Engineer: Which surface does this nanobody cover on its target, the ClpX-type ZB domain-containing protein from Bacillaceae? Both chains are numbered sequentially.

The target: MSNISNKYPSEKSKIEKVKRFFMDFKTFSKGRKDITNCELCNREFQENDQTNLAFVKEDSNKLICEECAARVISEGVAETNW

The starting nanobody: DVQLVESGGGLVQPGGSLRLSCAASESISDVFFMAWYRQGPGEQRELVAVIILEDIADYADSVKGRFTISRDNAKNMVYLLMSNLRPEDTAVYYCNRDGEGPWGQGTQVTVSS

Computed backbone of the complex, before any changes:
Amino acid sequence: MSNISNKYPSEKSKIEKVKRFFMDFKTFSKGRKDITNCELCNREFQENDQTNLAFVKEDSNKLICEECAARVISEGVAETNW
Amino acid sequence: DVQLVESGGGLVQPGGSLRLSCAASESISDVFFMAWYRQGPGEQRELVAVIILEDIADYADSVKGRFTISRDNAKNMVYLLMSNLRPEDTAVYYCNRDGEGPWGQGTQVTVSS
Repeated sequence: MSNISNKYPSEKSKIEKVKRFFMDFKTFSKGRKDITNCELCNREFQENDQTNLAFVKEDSNKLICEECAARVISEGVAETNW
Repeated sequence: DVQLVESGGGLVQPGGSLRLSCAASESISDVFFMAWYRQGPGEQRELVAVIILEDIADYADSVKGRFTISRDNAKNMVYLLMSNLRPEDTAVYYCNRDGEGPWGQGTQVTVSS
């Protein structure tokens, strides 16, 4: 169940674009240890998960899981190569 | 919060080399990526090179094989080594974290015969 942020009210959290296939979580976690969960749905990343980078209007970038990336892209968010 | 200061630009002849430097005012270990962008006269800012974590780099097609991005986290520095420069590389070059504003003043690179 991907019931994330139904209670997240800020319109300023809108995702402008997504970089898919940023890196696998195993590689990411060697460099950053402060993010262990998808920052949209809060699912805990597993070692072989692909991570994606969401560029959020007027906010910091977010590391998101493949399901969230696919969902937001299907809702019209642009995919970027950088 | 973090301030990035670009330097190392200048006037060079075609075929020349330059090394650009980017000094960060704070640690850059917690960013998703560091990058160099450039903007020529009347053009949109474009990505030149990106470095992810410590050692994963990617480049715009127009500079592959000629430019090398690197970083030194202990010194909070990011570098762009530019070789075999061409007139179309003329631009203001900007260092950036995570593709986010605000942007600094940049450093001018001019390649002319």

Analyst: It covers a largely hydrophobic patch formed by target strand residues Phe22, Met23, Leu53, Phe55 and Leu63, a helix bearing Thr27, Phe28 and Gly31, and loop residues Arg32, Ile35, Asn61 and Trp82. All structures and effects here are a model's predictions, plausible but unverified by measurement.

Engineer: After p.Phe32Arg in CDR1 and p.Glu100Tyr in CDR3, does the binder attach better?

Analyst: No, it is predicted to attach far less well, with no reliable pose. Binder Phe32 nestles among target Phe22, Phe28, Ile35, Leu53, Asn61 and Leu63, a greasy setting that probably disfavors charge. Binder Glu100 hydrogen-bonds to target Asn61's backbone, so either mutation could be responsible.

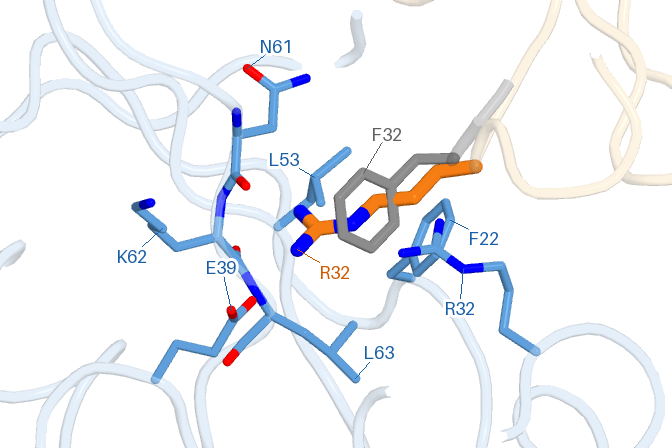
Mutation p.Phe32Arg is overlaid on the earlier pose near target Phe22, Leu53 and Leu63, with the old side chain gray, the new orange and target residues blue. These views use one predicted model apiece and draw its polar contacts as dashes; the text goes by what most predictions agree on, which may be fewer bonds.

Engineer: Might the CDR3 mutant p.Asp98Ser bind more poorly?

Analyst: Yes, far poorer binding is expected, and its placement is uncertain. Binder Asp98 hydrogen-bonds to target Asn61 through its own backbone, which serine retains, so that contact alone doesn't explain the loss.

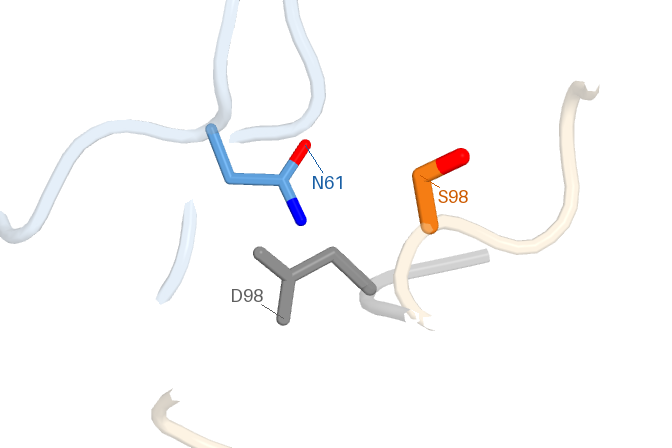
Mutation p.Asp98Ser is overlaid on the earlier pose beside target Asn61.

Engineer: Is p.Ile52Thr in CDR2, together with p.Glu100Tyr, worse than the incumbent?

Analyst: Yes, far worse in the model, which cannot place it dependably. Binder Ile52 rests against target Phe22, Met23 and Trp82. Threonine is smaller and more polar, while tyrosine removes the acid that bonds to target Asn61. This pair cannot separate those effects.

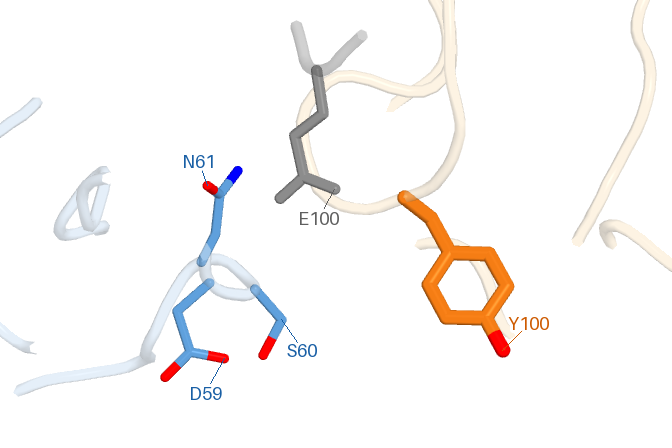
Mutation p.Glu100Tyr is overlaid on the earlier pose near target Asp59, Ser60 and Asn61.

Engineer: Does attachment improve with p.Ile52Met and p.Asp98Val?

Analyst: No, predicted attachment weakens and the pose becomes doubtful. Methionine brings a longer chain toward target Phe22 and Met23, and valine removes the charge beside target Asn61. Either might be unsuitable.

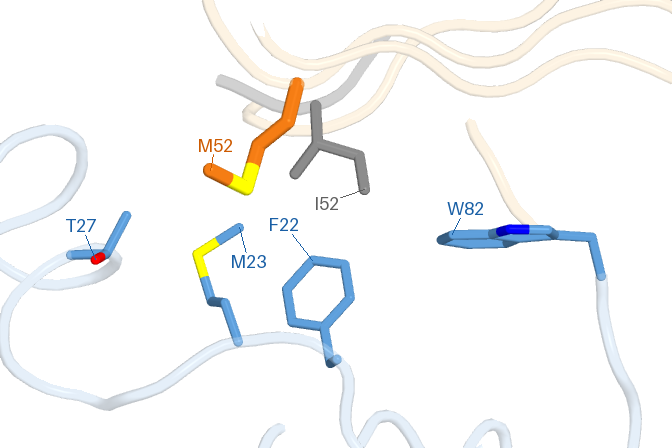
Mutation p.Ile52Met is overlaid on the earlier pose near target Phe22, Met23 and Trp82.

Engineer: Might p.Asp98Thr alone weaken binding?

Analyst: Yes, weaker binding is expected, without a trustworthy pose. Like serine, threonine offers a hydroxyl in place of a carboxylate, suggesting that polarity alone is insufficient beside target Asn61.

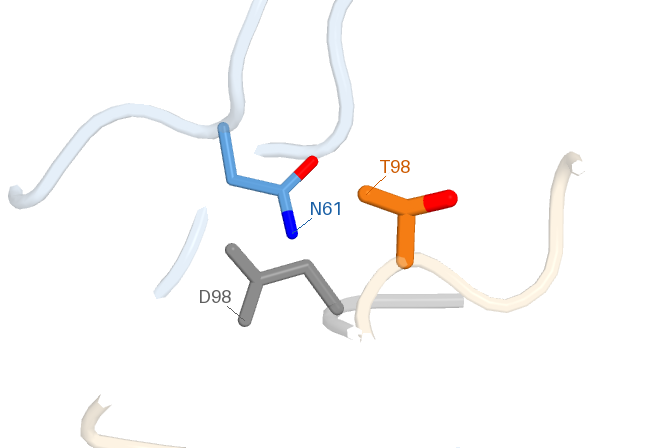
Mutation p.Asp98Thr is overlaid on the earlier pose beside target Asn61.

Engineer: Is the CDR1 mutant p.Phe33Tyr worse than the incumbent?

Analyst: Yes, it is predicted to be worse, and its orientation is unsettled. Binder Phe33 lies against target Leu53, Phe55 and Trp82. An added hydroxyl may be hard to bury among those nonpolar neighbors.

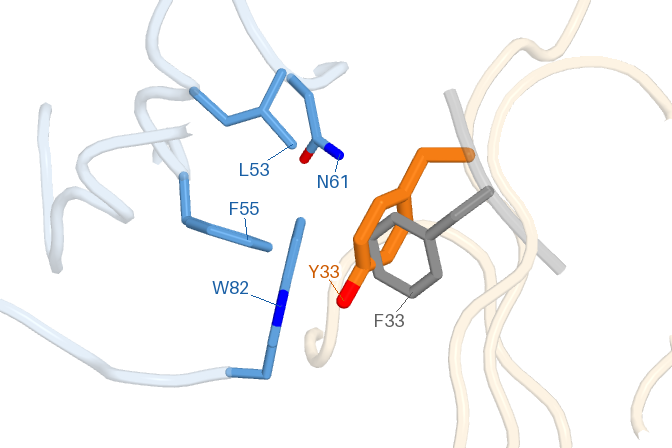
Mutation p.Phe33Tyr is shown with target Leu53, Phe55 and Trp82.

Engineer: Does the binder attach better after p.Ile56Pro in CDR2?

Analyst: No, modelled attachment is far weaker, with no convincing arrangement. Binder Ile56 only grazes target Met23 and Thr27, so lost contact explains little. Proline restricts the backbone and removes its amide hydrogen, perhaps distorting CDR2.

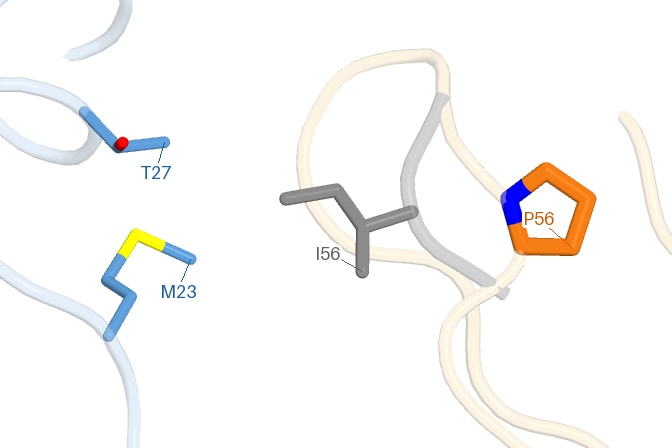
Mutation p.Ile56Pro is overlaid on the earlier pose near target Met23 and Thr27.

Engineer: Might p.Phe32Trp with p.Leu53His in CDR2 bind more poorly?

Analyst: Yes, poorer binding is expected, and the geometry is uncertain. Tryptophan may crowd the pocket around target Phe22 and Phe28. Histidine puts a polar ring where binder Leu53 meets target Met23, Thr27 and Gly31. Neither mutation is isolated.

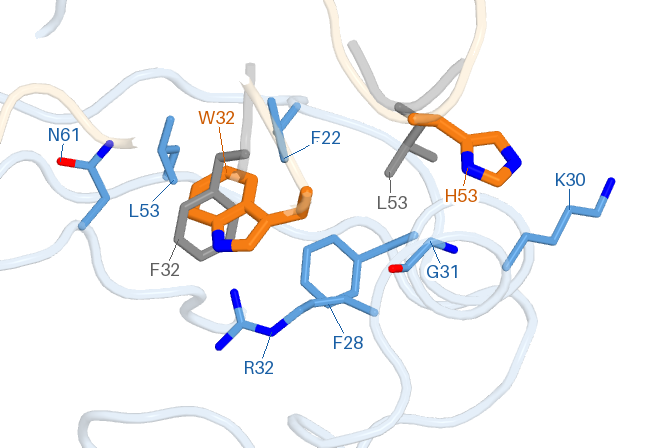
Mutations p.Phe32Trp and p.Leu53His are shown with target Phe22, Phe28, Gly31 and Arg32.

Engineer: Is p.Asp30Tyr in CDR1, combined with p.Ile52Trp, worse than the incumbent?

Analyst: Yes, the prediction is far worse, with no secure pose. Binder Asp30 leans on target Arg32 and bonds to it through its own backbone. Tyrosine removes a negative charge there, while tryptophan may be too bulky beside target Phe22 and Met23. Both could contribute.

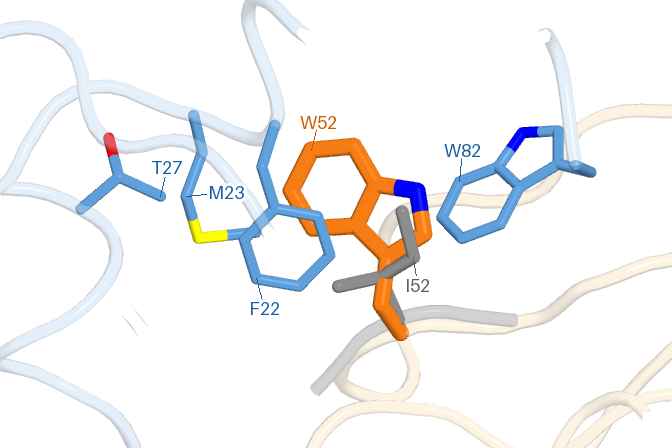
Mutation p.Ile52Trp is overlaid on the earlier pose near target Phe22, Met23 and Trp82.

Engineer: Does p.Val50Leu in CDR2 improve attachment?

Analyst: No, computed attachment is weaker and the placement unreliable. Binder Val50 sits against target Trp82. Leucine is also hydrophobic, so its extra length or different branching is the likelier problem.

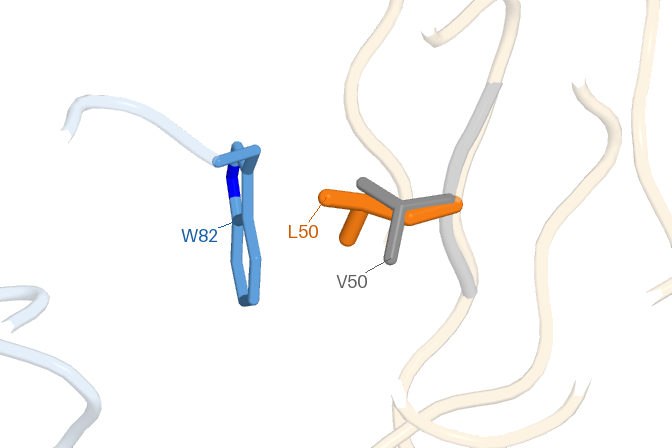
Mutation p.Val50Leu is overlaid on the earlier pose beside target Trp82.

Engineer: Might p.Glu100Val bind more poorly?

Analyst: Yes, much poorer binding is expected, with the pose in doubt. Valine's side chain cannot replace binder Glu100's hydrogen bond to target Asn61's backbone. Both mutants carrying Tyr100 also fare badly, consistent with glutamate mattering here.

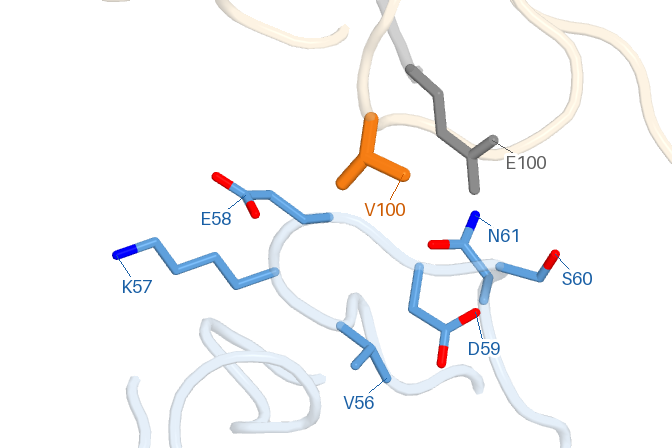
Mutation p.Glu100Val is shown with target Asp59, Ser60 and Asn61.

Engineer: Is p.Ser29Glu in CDR1, paired with p.Leu53Ser, worse than the incumbent?

Analyst: Yes, it is modelled as worse, without a settled position. Binder Ser29 merely brushes target Gly31 and Arg32, whereas binder Leu53 lies against the helix. Losing leucine's nonpolar bulk is a plausible cause, but the added glutamate cannot be excluded.

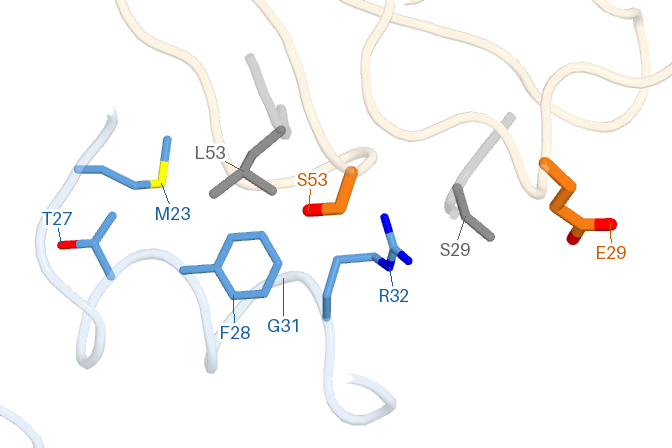
Mutations p.Ser29Glu and p.Leu53Ser are shown with target Met23, Thr27, Gly31 and Arg32.

Engineer: Does the binder attach better after p.Ile56Val?

Analyst: No, about as before in the prediction, so the incumbent stays. Valine skims target Met23 and Thr27 just as isoleucine does. This peripheral position apparently tolerates trimming when the backbone chemistry is preserved.

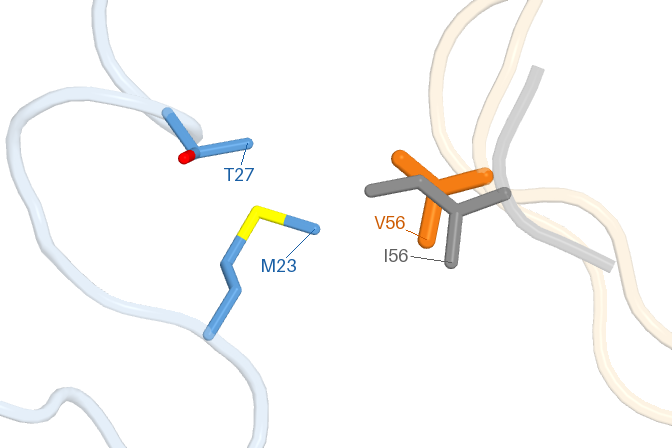
Mutation p.Ile56Val is shown with target Met23 and Thr27.

Engineer: Might p.Phe32Tyr weaken binding?

Analyst: Yes, weaker binding is expected, and the pose is unclear. The only addition is a hydroxyl, which the pocket lined by target Phe28, Ile35 and Leu63 may be too snug or too nonpolar to accept.

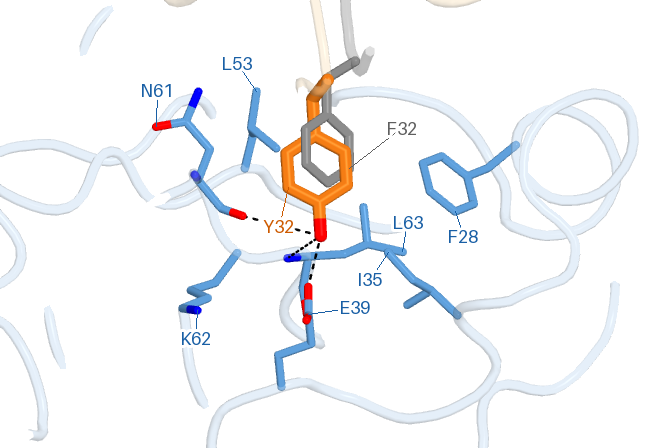
Mutation p.Phe32Tyr is shown with target Phe28, Ile35, Leu53 and Leu63.

Engineer: Is p.Phe32Val worse than the incumbent?

Analyst: Yes, far worse by prediction, with no dependable placement. Valine is nonpolar but probably too short to reach the pocket walls that phenylalanine touches. Shape seems to matter alongside hydrophobicity.

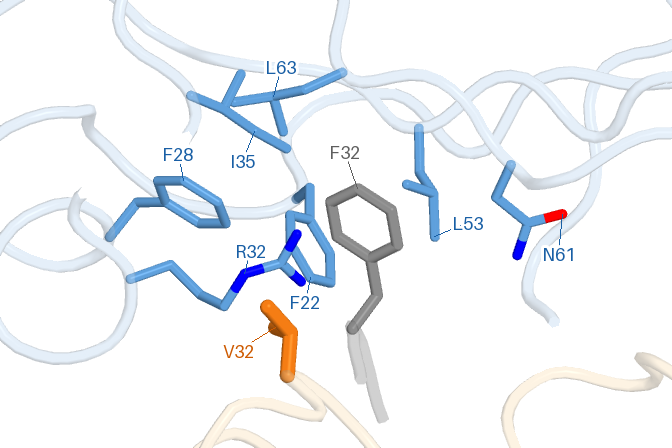
Mutation p.Phe32Val is overlaid on the earlier pose among target Phe22, Phe28, Ile35 and Leu63.

Engineer: Does attachment improve with p.Asp30Tyr and p.Phe32Met?

Analyst: No, it is predicted to be far weaker, and the complex is poorly defined. Flexible methionine may fill the pocket less well than a flat ring, but the acid beside target Arg32 also disappears, so the cause is ambiguous.

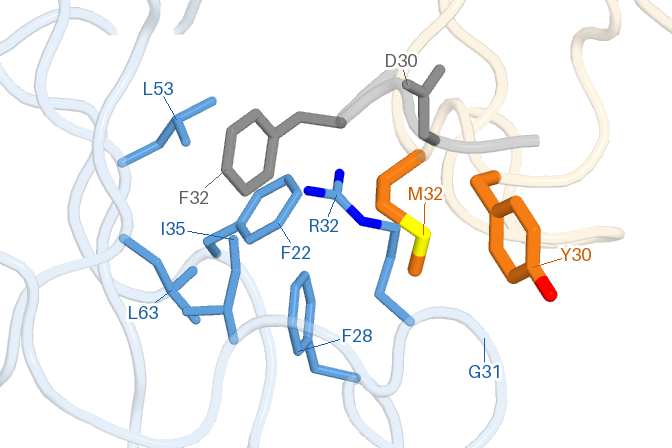
Mutations p.Asp30Tyr and p.Phe32Met are overlaid on the earlier pose near target Phe22, Phe28 and Arg32.

Engineer: Might p.Ile52Thr alone bind more poorly?

Analyst: No, it should bind far better, and it becomes the incumbent. Threonine keeps isoleucine's contacts with target Phe22, Met23 and Trp82. Binder Leu53 now also reaches target Phe28 and Arg32, and binder Glu54 reaches target Lys30. The smaller side chain may let CDR2 settle closer to the helix. This also points to p.Glu100Tyr as the liability in their earlier pairing.

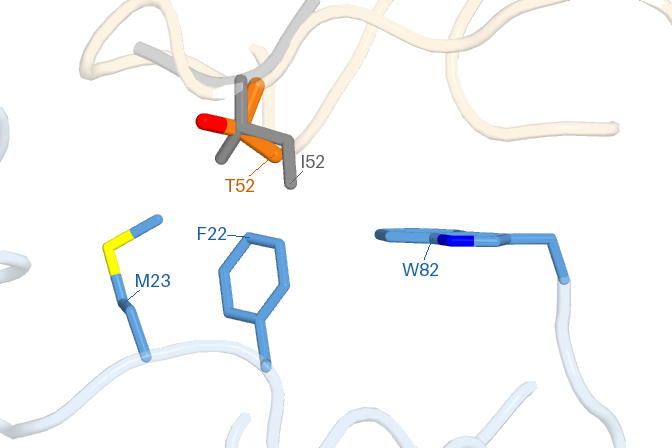
Mutation p.Ile52Thr is shown with target Phe22, Met23 and Trp82.

Engineer: With Thr52 carried forward, is p.Asp30Val worse than the incumbent?

Analyst: Yes, predicted binding is worse. Valine keeps the backbone hydrogen bond to target Arg32 but no longer rests against that residue. Aspartate's negative charge probably suits the positive arginine better.

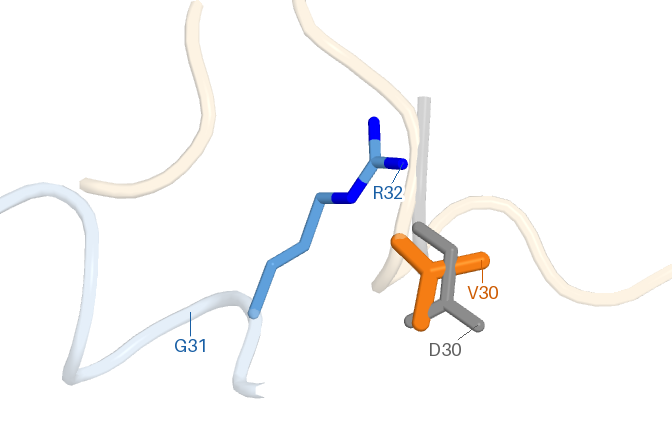
Mutation p.Asp30Val is shown with target Gly31 and Arg32.

Engineer: Does the incumbent attach better after p.Glu54Gln in CDR2 and p.Asp98Glu?

Analyst: Yes, predicted attachment is far better, and both mutations are kept. Neutral Gln54 gives up glutamate's hydrogen bond to target Gly31's backbone, retains target Thr27 and Lys30, and adds target Met23. Binder Glu98 bonds to target Asn61 through its side chain instead of its backbone, and binder Glu100 gains a bond to that asparagine's side chain. A longer acid at 98 may reach better, though neither mutation can be credited alone.

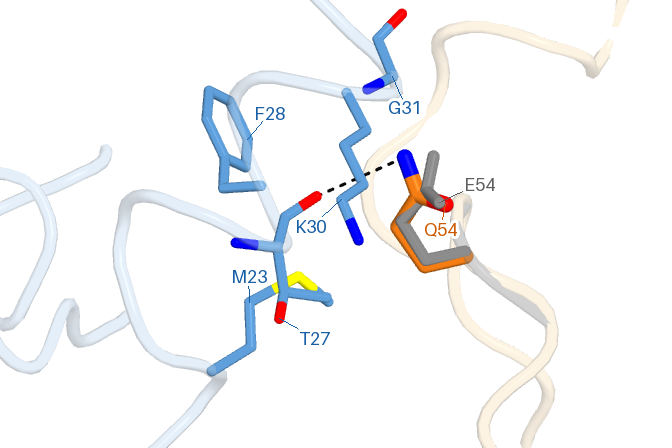
Mutation p.Glu54Gln is shown with target Met23, Thr27, Lys30 and Gly31.

Engineer: Which design is best overall?

Analyst: The one carrying p.Ile52Thr, p.Glu54Gln and p.Asp98Glu. It is predicted to bind far better than the start, with a confidently modelled interface.

Its sequence: DVQLVESGGGLVQPGGSLRLSCAASESISDVFFMAWYRQGPGEQRELVAVITLQDIADYADSVKGRFTISRDNAKNMVYLLMSNLRPEDTAVYYCNREGEGPWGQGTQVTVSS

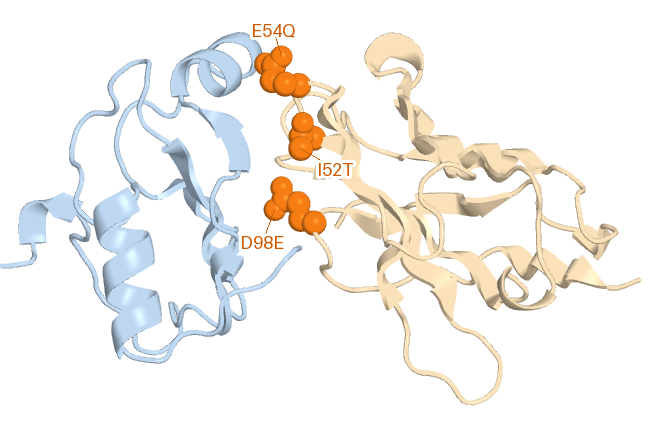
The whole final complex shows the target in pale blue, the binder in pale orange and the side chains that differ from the start as orange spheres.

Engineer: What does this target want from a binder?

Analyst: The predictions favor a closely fitted hydrophobic center. Binder Phe32 fills the pocket around target Phe22, Phe28 and Leu63, while binder Phe33 covers target Leu53 and Phe55. Binder Phe33, Val50 and framework Leu47 meet target Trp82, which also hydrogen-bonds to binder Asp58. Toward the helix, they favor a small Thr52 and nonpolar Leu53 on the binder, with Gln54 supported only alongside Glu98.

At the edges, they favor acids: binder Asp30 beside target Arg32, and binder Glu98 and Glu100 at target Asn61. They disfavor neutral replacements for those acids, hydroxyls on either phenylalanine, shrinking position 32, leucine at 50 and proline at 56. Larger residues at 52 also look unpromising, though they appear only in combination.